# A nanobody against a bacterial cupin: review of the interface

An asparagine in a histidine-rich loop is the landmark of this site. In the starting model, the nanobody's CDR1, CDR2 and framework all meet around its small polar side chain. The target is a cupin from a Gammaproteobacteria bacterium.

Target sequence: MMNLFDNANLRWKRFTGNHHFNYPIDYESALLGARDDGHVDLLYRWAPNAYCHFHKHTAITTSLVLEGELHVMDIDPKTGEETQTKVRRPGDYACKLPGDVHMEKGGPEGALVLFNLFTKDGSLAETLSDEGQVLSESTIDQILRGKPSR

Starting nanobody: QVQLVESGGGLVQAGGSLRLSCAVSGRTFNILSAGWFRQAPGKEREFVATIRWSGAFRLYADSVKGRFTISRDTAKNMVFLQMNSLKIEDTALYYCAVVYTDSDDPGDLDNALRYWGQGTQVTVSS

Predicted starting complex, target first:
């Protein structure tokens, strides 16, 4: 049994894009577990006011905010305009089907979020260009192999 | 390979407006994004706004959201920052930045480089 608020000893992988992007990307993920049936449990942590990459979910994604705030920004890929921002707080649950495209940001004190992903074909997410082109793909095999951070 | 020149800074009263411009010259056909940063005396440089060169994606720091607007003109290779409702805390040296790649592969972000201008001073008085 694991207490997700006692998480200092998890194997966190940090993702930053500051040298390659004009906005502050700073988030971490930790693998909690993977199951034979295509389910993956991940703990995500955003730094205060920092972003993740623009991305598309290719797995069924459920999430629960545990601490802080997660700001979810829907962006119209044709206009570049933010169409809606939702602020998710501790206890907020969401289930997103494959195909959902968005950007997330940690609130003023960051965010801690539990994710469960379910995939039948091994694909979890795609990182997108600002025109919606697939730049890279995240897969369950990559997560299980502990793809090194570069 | 790219050079950036900012202009449009100056002294303005609180509540006023300024429009910053950034001229991008040199090899400009592989620009991925442009942005504005600022640095006040004694502080680290901080993110203000960014726009993808296609124009499809914009982000703003929370401190300027709703007051500042970033735009660009791809035909003239210009980047702009419209600053409205200026506050004393907006006083800073403002830097234009672009991210540029020499790769034909838009997914090759490891070869992208960020270039900086020399900055333009914005001073907001009470």

All structures and binding effects here are model predictions, and experiments might show otherwise. Residues are numbered sequentially along each chain, with no antibody numbering scheme.

The landmark is the target's Asn22, in the loop running from Asn18 to Pro24. At the start, the binder's CDR3 lies along the first part of this loop, while CDR2 reaches across to the target's Tyr51, Ile75, Met103 and Asp130. Each design makes one edit to the best design so far and is compared with it.

## Along the histidine-rich loop

Applied to the starting design, S33A is predicted to disfavor binding. The binder's Ser33, in CDR1, hydrogen-bonds to the target's Asn22. Alanine is nearly the same size but lacks the hydroxyl, and the model finds no reliable pose for this variant. The likely cost is that the asparagine's amide loses a polar partner in a fairly enclosed spot. Ser33 stays.

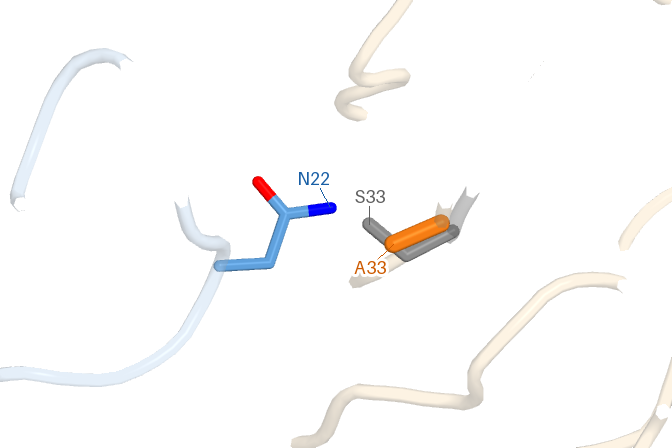
S33A beside the target's Asn22, with the old side chain in gray, the new one in orange and target residues in blue, as in every close-up. Only one of the repeated predictions is pictured each time, with dashes for its possible hydrogen bonds; the description keeps to bonds found in a majority of the models.

A112R improves predicted binding. Ala112, in the binder's CDR3, only grazes the target's His20. Arginine lies against that histidine, hydrogen-bonds to its backbone and forms a salt bridge with the target's Asp130. A long side chain with a positive tip seems well suited here, since it can engage both the histidine-rich loop and the acidic loop nearby.

Other contacts shift too. The binder's Phe57, Pro106 and Arg114 gain packing against the target's Gly80, Gln133 and His19, respectively. The binder's Arg52 stops packing on Asp130, its Arg58 loses a backbone hydrogen bond to Gly80, and its Lys65 loses a salt bridge to the target's Glu82. A112R is carried forward in the best design so far.

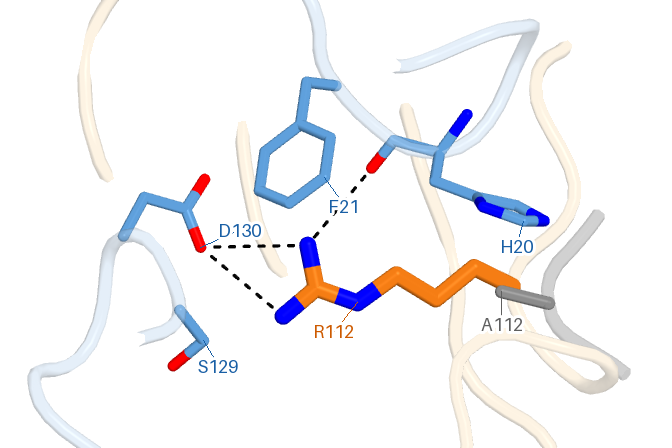
A112R with the target's His20, Phe21, Ser129 and Asp130.

## Where CDR1 and CDR2 meet the target

With R58T, the resulting nanobody is expected to be a far looser binder than the best design so far. Arg58, in the binder's CDR2, contacts the target's Thr79, Gly80 and Glu81 in the starting model, but holds no lasting contact once A112R is present. Even so, the threonine variant cannot be placed with confidence, and the contacts do not explain why. Arginine may help shape CDR2, or its charge may suit the acidic target surface nearby.

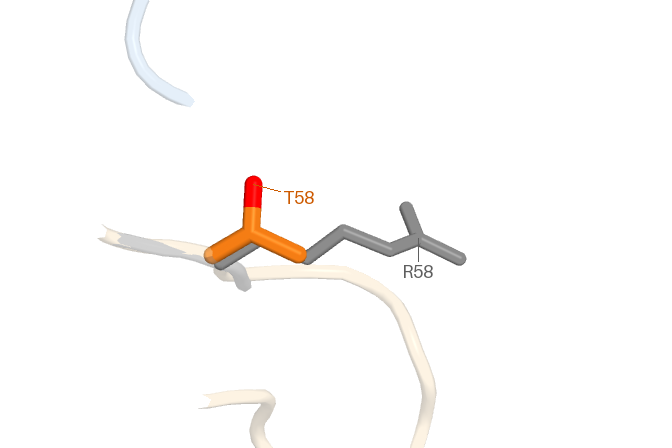
R58T, with no target residue near enough to be drawn.

Swap in S33R and the nanobody ends up a much weaker binder in the prediction. The small serine that hydrogen-bonds to the target's Asn22 gives way to a long, charged residue, and no dependable pose emerges. Arginine can donate hydrogen bonds, but probably cannot fit so close to the loop. Together with the alanine result, this suggests that binder position 33 needs to be both small and polar.

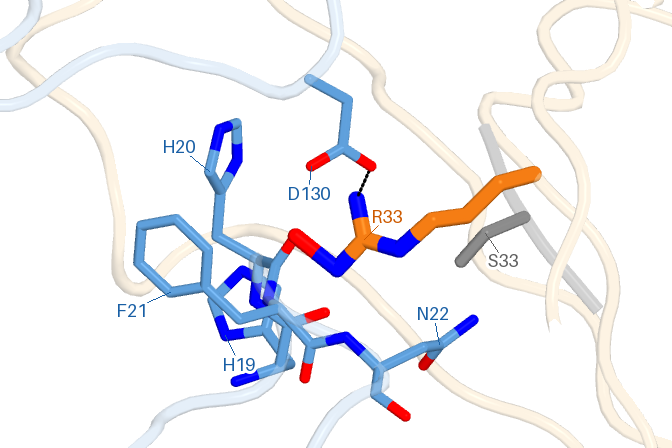
S33R with the target's His19, His20, Phe21, Asn22 and Asp130.

In a word, the prediction for F57N is worse, and by a wide margin. The binder's Phe57, in CDR2, rests against the target's Phe54, Ile75 and Gly80. That is a largely nonpolar surface, a natural place for a flat aromatic ring. Asparagine would cover less of it and bring an amide with few partners, which may be why the model settles on no trustworthy complex.

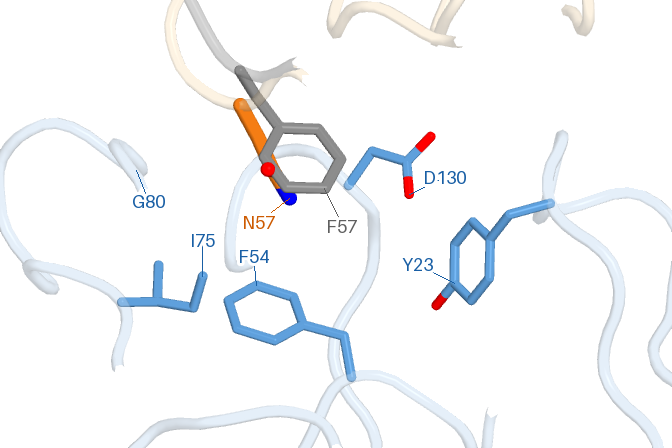
F57N with the target's Tyr23, Phe54, Ile75, Gly80 and Asp130.

## CDR3 between two target loops

If R112Y is made, the nanobody is predicted to bind much worse. Tyrosine only brushes the target's His20, keeping neither the arginine's hydrogen bond to that residue's backbone nor its salt bridge with Asp130. The binder's Arg52 resumes packing on Asp130, but Phe57, Pro106 and Leu109 lose their packing against the target's Phe54, Gln133 and His20, respectively. Since alanine and tyrosine both make little contact here, arginine's advantage probably comes from its charge and flexible reach more than its bulk.

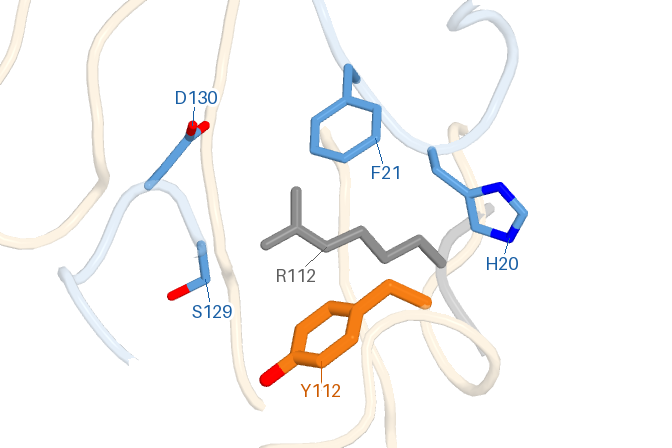
R112Y with the target's His20, Phe21, Ser129 and Asp130.

Applied to the best design so far, P106N disfavors binding in the model. Pro106, in the binder's CDR3, sits against the target's Gln133. Asparagine keeps that packing and adds a hydrogen bond to the glutamine, and the binder's Arg52 regains its packing on Asp130. The contacts alone would therefore suggest a gain. One possible explanation is that proline's ring stiffens CDR3 in a useful shape, which an extra hydrogen bond cannot make up for.

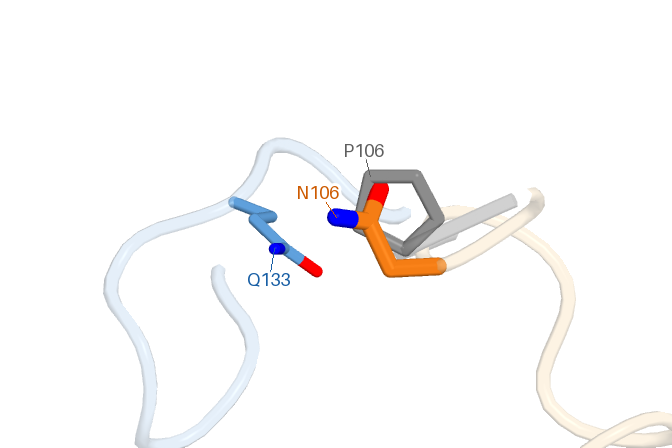
P106N beside the target's Gln133.

R114F sharply weakens predicted binding. The binder's Arg114, near the end of CDR3, lies against the target's His19 and hydrogen-bonds to the backbone of Phe21. With phenylalanine, the model has no confident placement for the nanobody. A ring might still pack against histidine, but it cannot donate a hydrogen bond, so losing the link to the loop's backbone is a plausible cause.

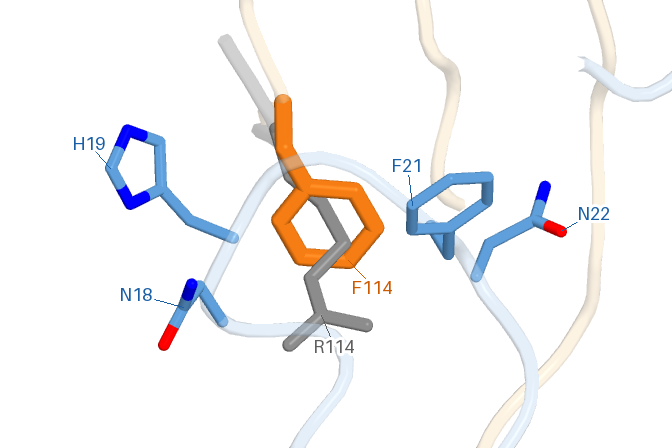
R114F with the target's Asn18, His19, Phe21 and Asn22.

## Around Asn22, Tyr23 and their neighbors

Evaluating T50P gives a nanobody predicted to bind far more loosely than the best design so far. Thr50, at the start of the binder's CDR2, packs against the target's Asn22 and Tyr23. The proline variant yields no convincing pose. Proline removes both the hydroxyl and the backbone NH, and it usually fits poorly in a strand such as the one leading into CDR2. The damage may therefore be to the nanobody's own structure as much as to the contact.

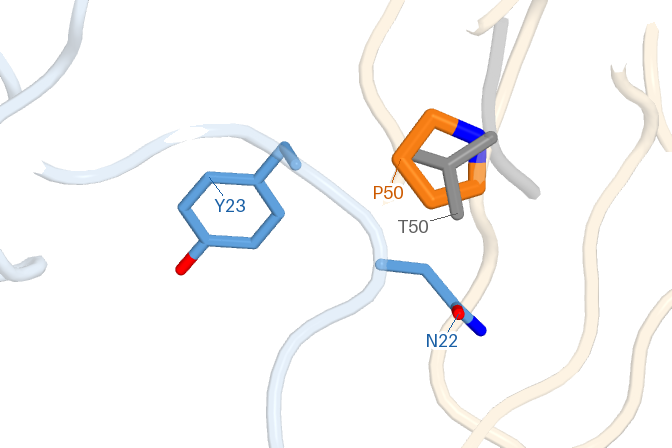
T50P with the target's Asn22 and Tyr23.

Swap in L32M and the computed result is a weaker binder. Leu32, in the binder's CDR1, makes only glancing contact with the target's Glu131, and methionine makes no consistent contact at all. The binder's Lys65 recovers its salt bridge to Glu82, but around the target's His20, Leu109 loses its packing and Arg112 its hydrogen bond to the backbone. The branched leucine may help support the neighboring binder loops, although that is an inference from indirect changes.

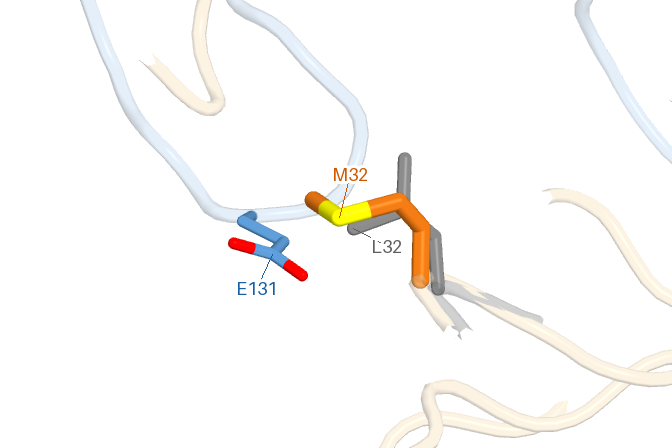
L32M beside the target's Glu131.

The short verdict on F57S is that predicted binding is far worse. Serine leaves almost nothing of the ring that covers the target's Phe54, Ile75 and Gly80, and the model cannot dock the variant reliably. Asparagine and serine thus fare alike at binder position 57. Both results point to a need for a large nonpolar side chain, though neither shows that it must be aromatic.

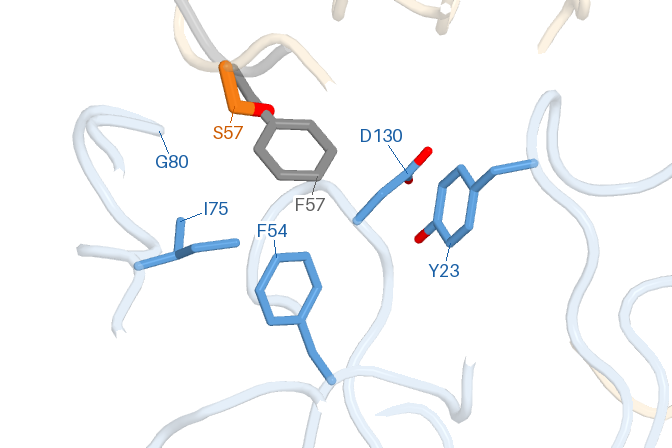
F57S laid onto the earlier design's pose, with the target's Tyr23, Phe54, Ile75, Gly80 and Asp130.

If L59S is made, the nanobody is expected to bind the target much worse. Leu59, in the binder's CDR2, nestles against the target's Tyr23 and Tyr51, linking the histidine-rich loop to a strand. Serine is short and polar, and would probably leave a gap beside those rings. No well-defined complex is obtained.

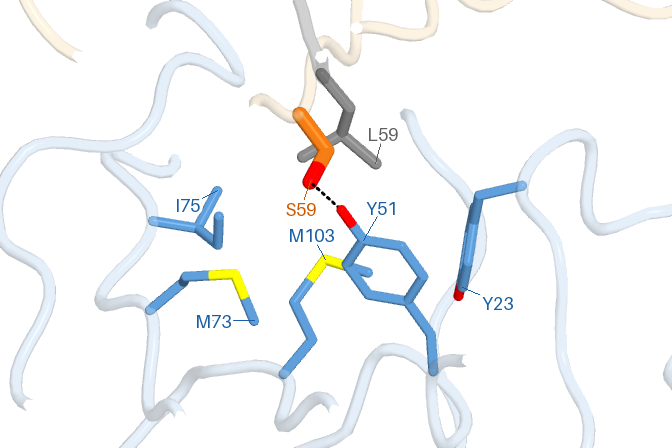
L59S with the target's Tyr23, Tyr51, Met73, Ile75 and Met103.

Applied to the best design so far, G35L strongly disfavors predicted binding. Gly35, at the end of the binder's CDR1, lies just within reach of the target's Asn22. With leucine there, the pose becomes uncertain. Glycine's contribution may be the room it leaves, since a leucine could crowd either the asparagine or the binder residues around it.

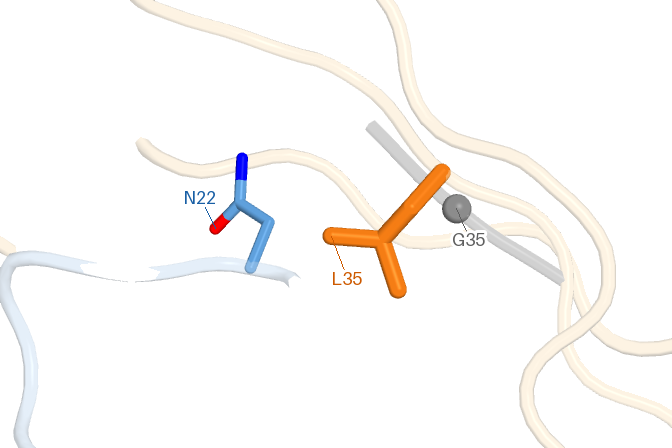
G35L beside the target's Asn22.

## The rim of CDR3 and the CDR2 patch

P106W greatly weakens binding in the prediction. It replaces the compact CDR3 proline that touches the target's Gln133 with the largest aromatic side chain, and no credible pose results. Both asparagine and tryptophan fall short of proline, which fits a role for its backbone constraint. Tryptophan's larger penalty may reflect added crowding against the target's polar loop.

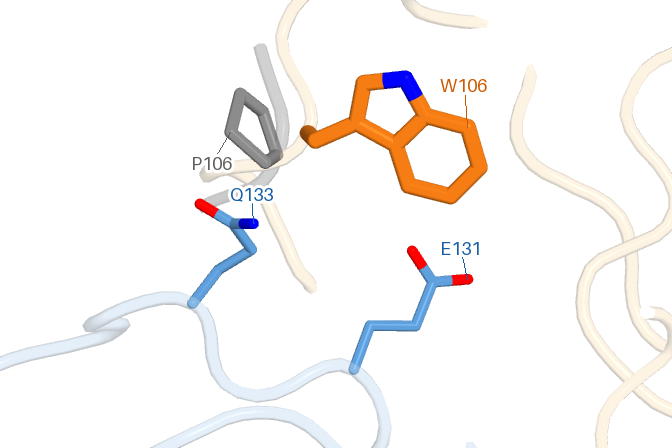
P106W laid onto the earlier design's pose, with the target's Glu131 and Gln133.

With L113Y, the resulting nanobody is predicted to be a tighter binder than the best design so far. Leu113, in the binder's CDR3, has no sustained contact with the target, and tyrosine only skims the target's His19. Elsewhere, the binder's Leu59 gains packing against the target's Met103, and Pro106 moves its contact from Gln133 to Glu131. The tyrosine's own contact seems too light to explain the gain, so it may work by adjusting CDR3 and the way the nanobody sits. L113Y is carried forward alongside A112R.

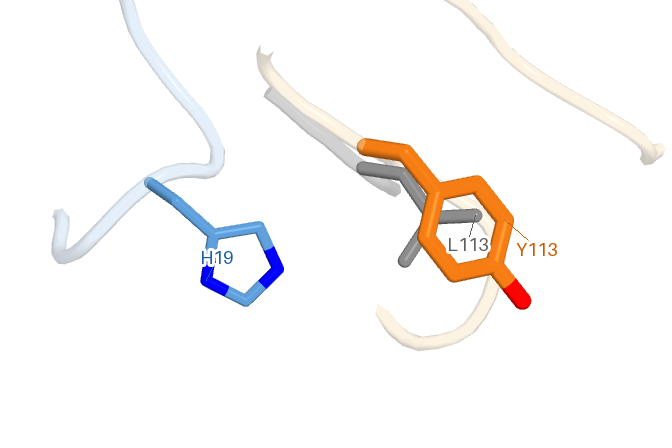
L113Y beside the target's His19.

Swap in L59Y and the nanobody ends up a far weaker binder, according to the model. The binder's Leu59 now packs against the target's Tyr23, Tyr51 and Met103. Tyrosine might seem a natural partner for these residues, yet the variant has no secure pose. Its longer, rigid ring and polar tip may not fit the space. With serine also faring poorly, this position appears to favor a medium-sized nonpolar residue.

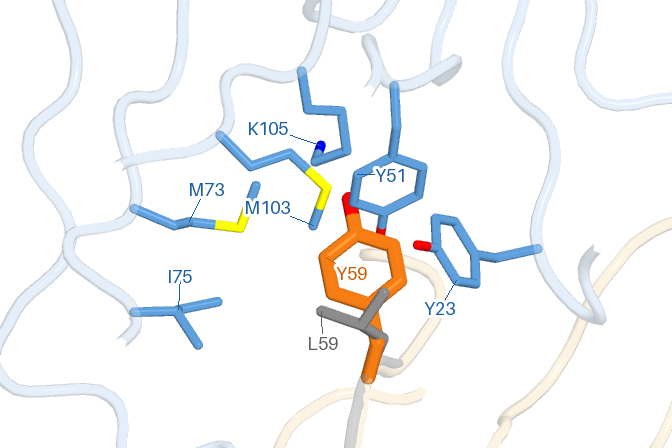
L59Y laid onto the earlier design's pose, with the target's Tyr23, Tyr51, Met73, Ile75, Met103 and Lys105.

Summed up in a word, the prediction for V98F is worse. Val98, at the base of the binder's CDR3, is in marginal contact with the target's Asn22, and phenylalanine gets no better hold. The binder's Ala97 gains a backbone hydrogen bond to Asn22, and Pro106 moves from Glu131 back to Gln133. However, Arg52 loses a salt bridge to the target's Glu131, and Leu59 loses its contact with Met103. The larger ring may shift the nanobody without adding useful packing of its own, so Val98 stays.

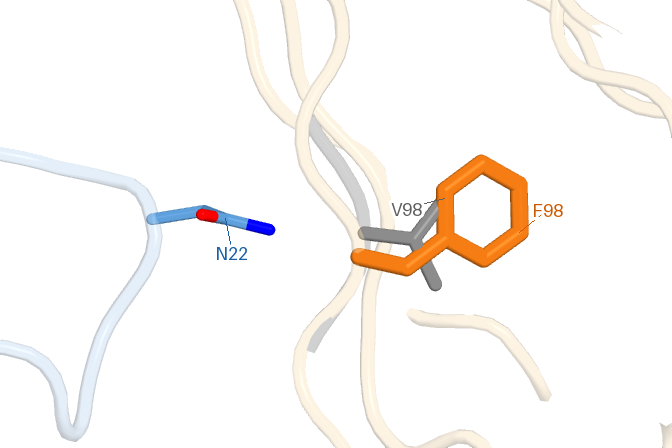
V98F beside the target's Asn22.

## The assembled interface

The best design overall carries A112R and L113Y. It is predicted to bind far better than the starting nanobody, although the modelled interface is only moderately confident.

Final nanobody: QVQLVESGGGLVQAGGSLRLSCAVSGRTFNILSAGWFRQAPGKEREFVATIRWSGAFRLYADSVKGRFTISRDTAKNMVFLQMNSLKIEDTALYYCAVVYTDSDDPGDLDNRYRYWGQGTQVTVSS

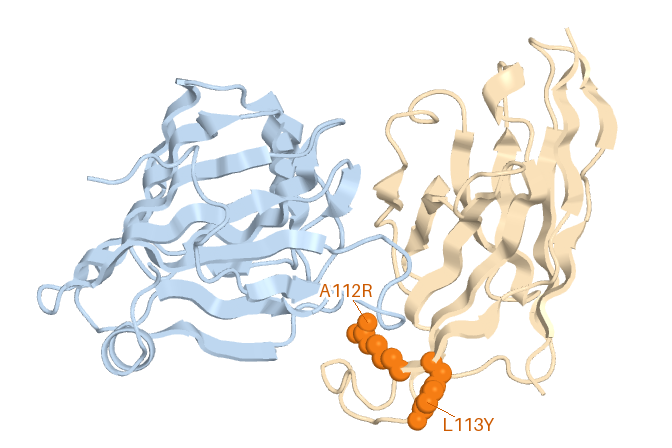
The whole final complex, with the target in pale blue, the binder in pale orange and the side chains that differ from the start as orange spheres.

## What the target wants

Around the target's Asn22 and Tyr23, the predictions favor a close fit: a small hydrogen-bonding serine at binder position 33, glycine at 35 and threonine at 50. The framework's Phe37 and Phe47 also pack here, though neither is tested by an edit.

Along the target's His19, His20 and Phe21, they favor long hydrogen-bond donors that reach the backbone. The binder's Arg112 and Arg114 fill this role, and Arg112 also pairs with the target's Asp130. Tyrosine is preferred to leucine at 113, perhaps for indirect reasons. Leu109 packs against this same loop, and Arg52 and Asp62 form salt bridges with the target's Glu131 and Lys105, but these three binder positions are also untested.

In CDR2, the predictions favor nonpolar side chains of the proper size: a large one at 57 for the target's Phe54, Ile75 and Gly80, and a leucine-sized one at 59 for Tyr23, Tyr51 and Met103. They also favor keeping the binder's Leu32, Arg58, Val98 and Pro106, despite their modest or absent contacts. The changes to avoid, on these predictions, are added bulk near the target's Asn22, proline at binder position 50, small polar residues at 57 or 59, tyrosine at 59, and aromatic rings in place of Arg112 or Arg114.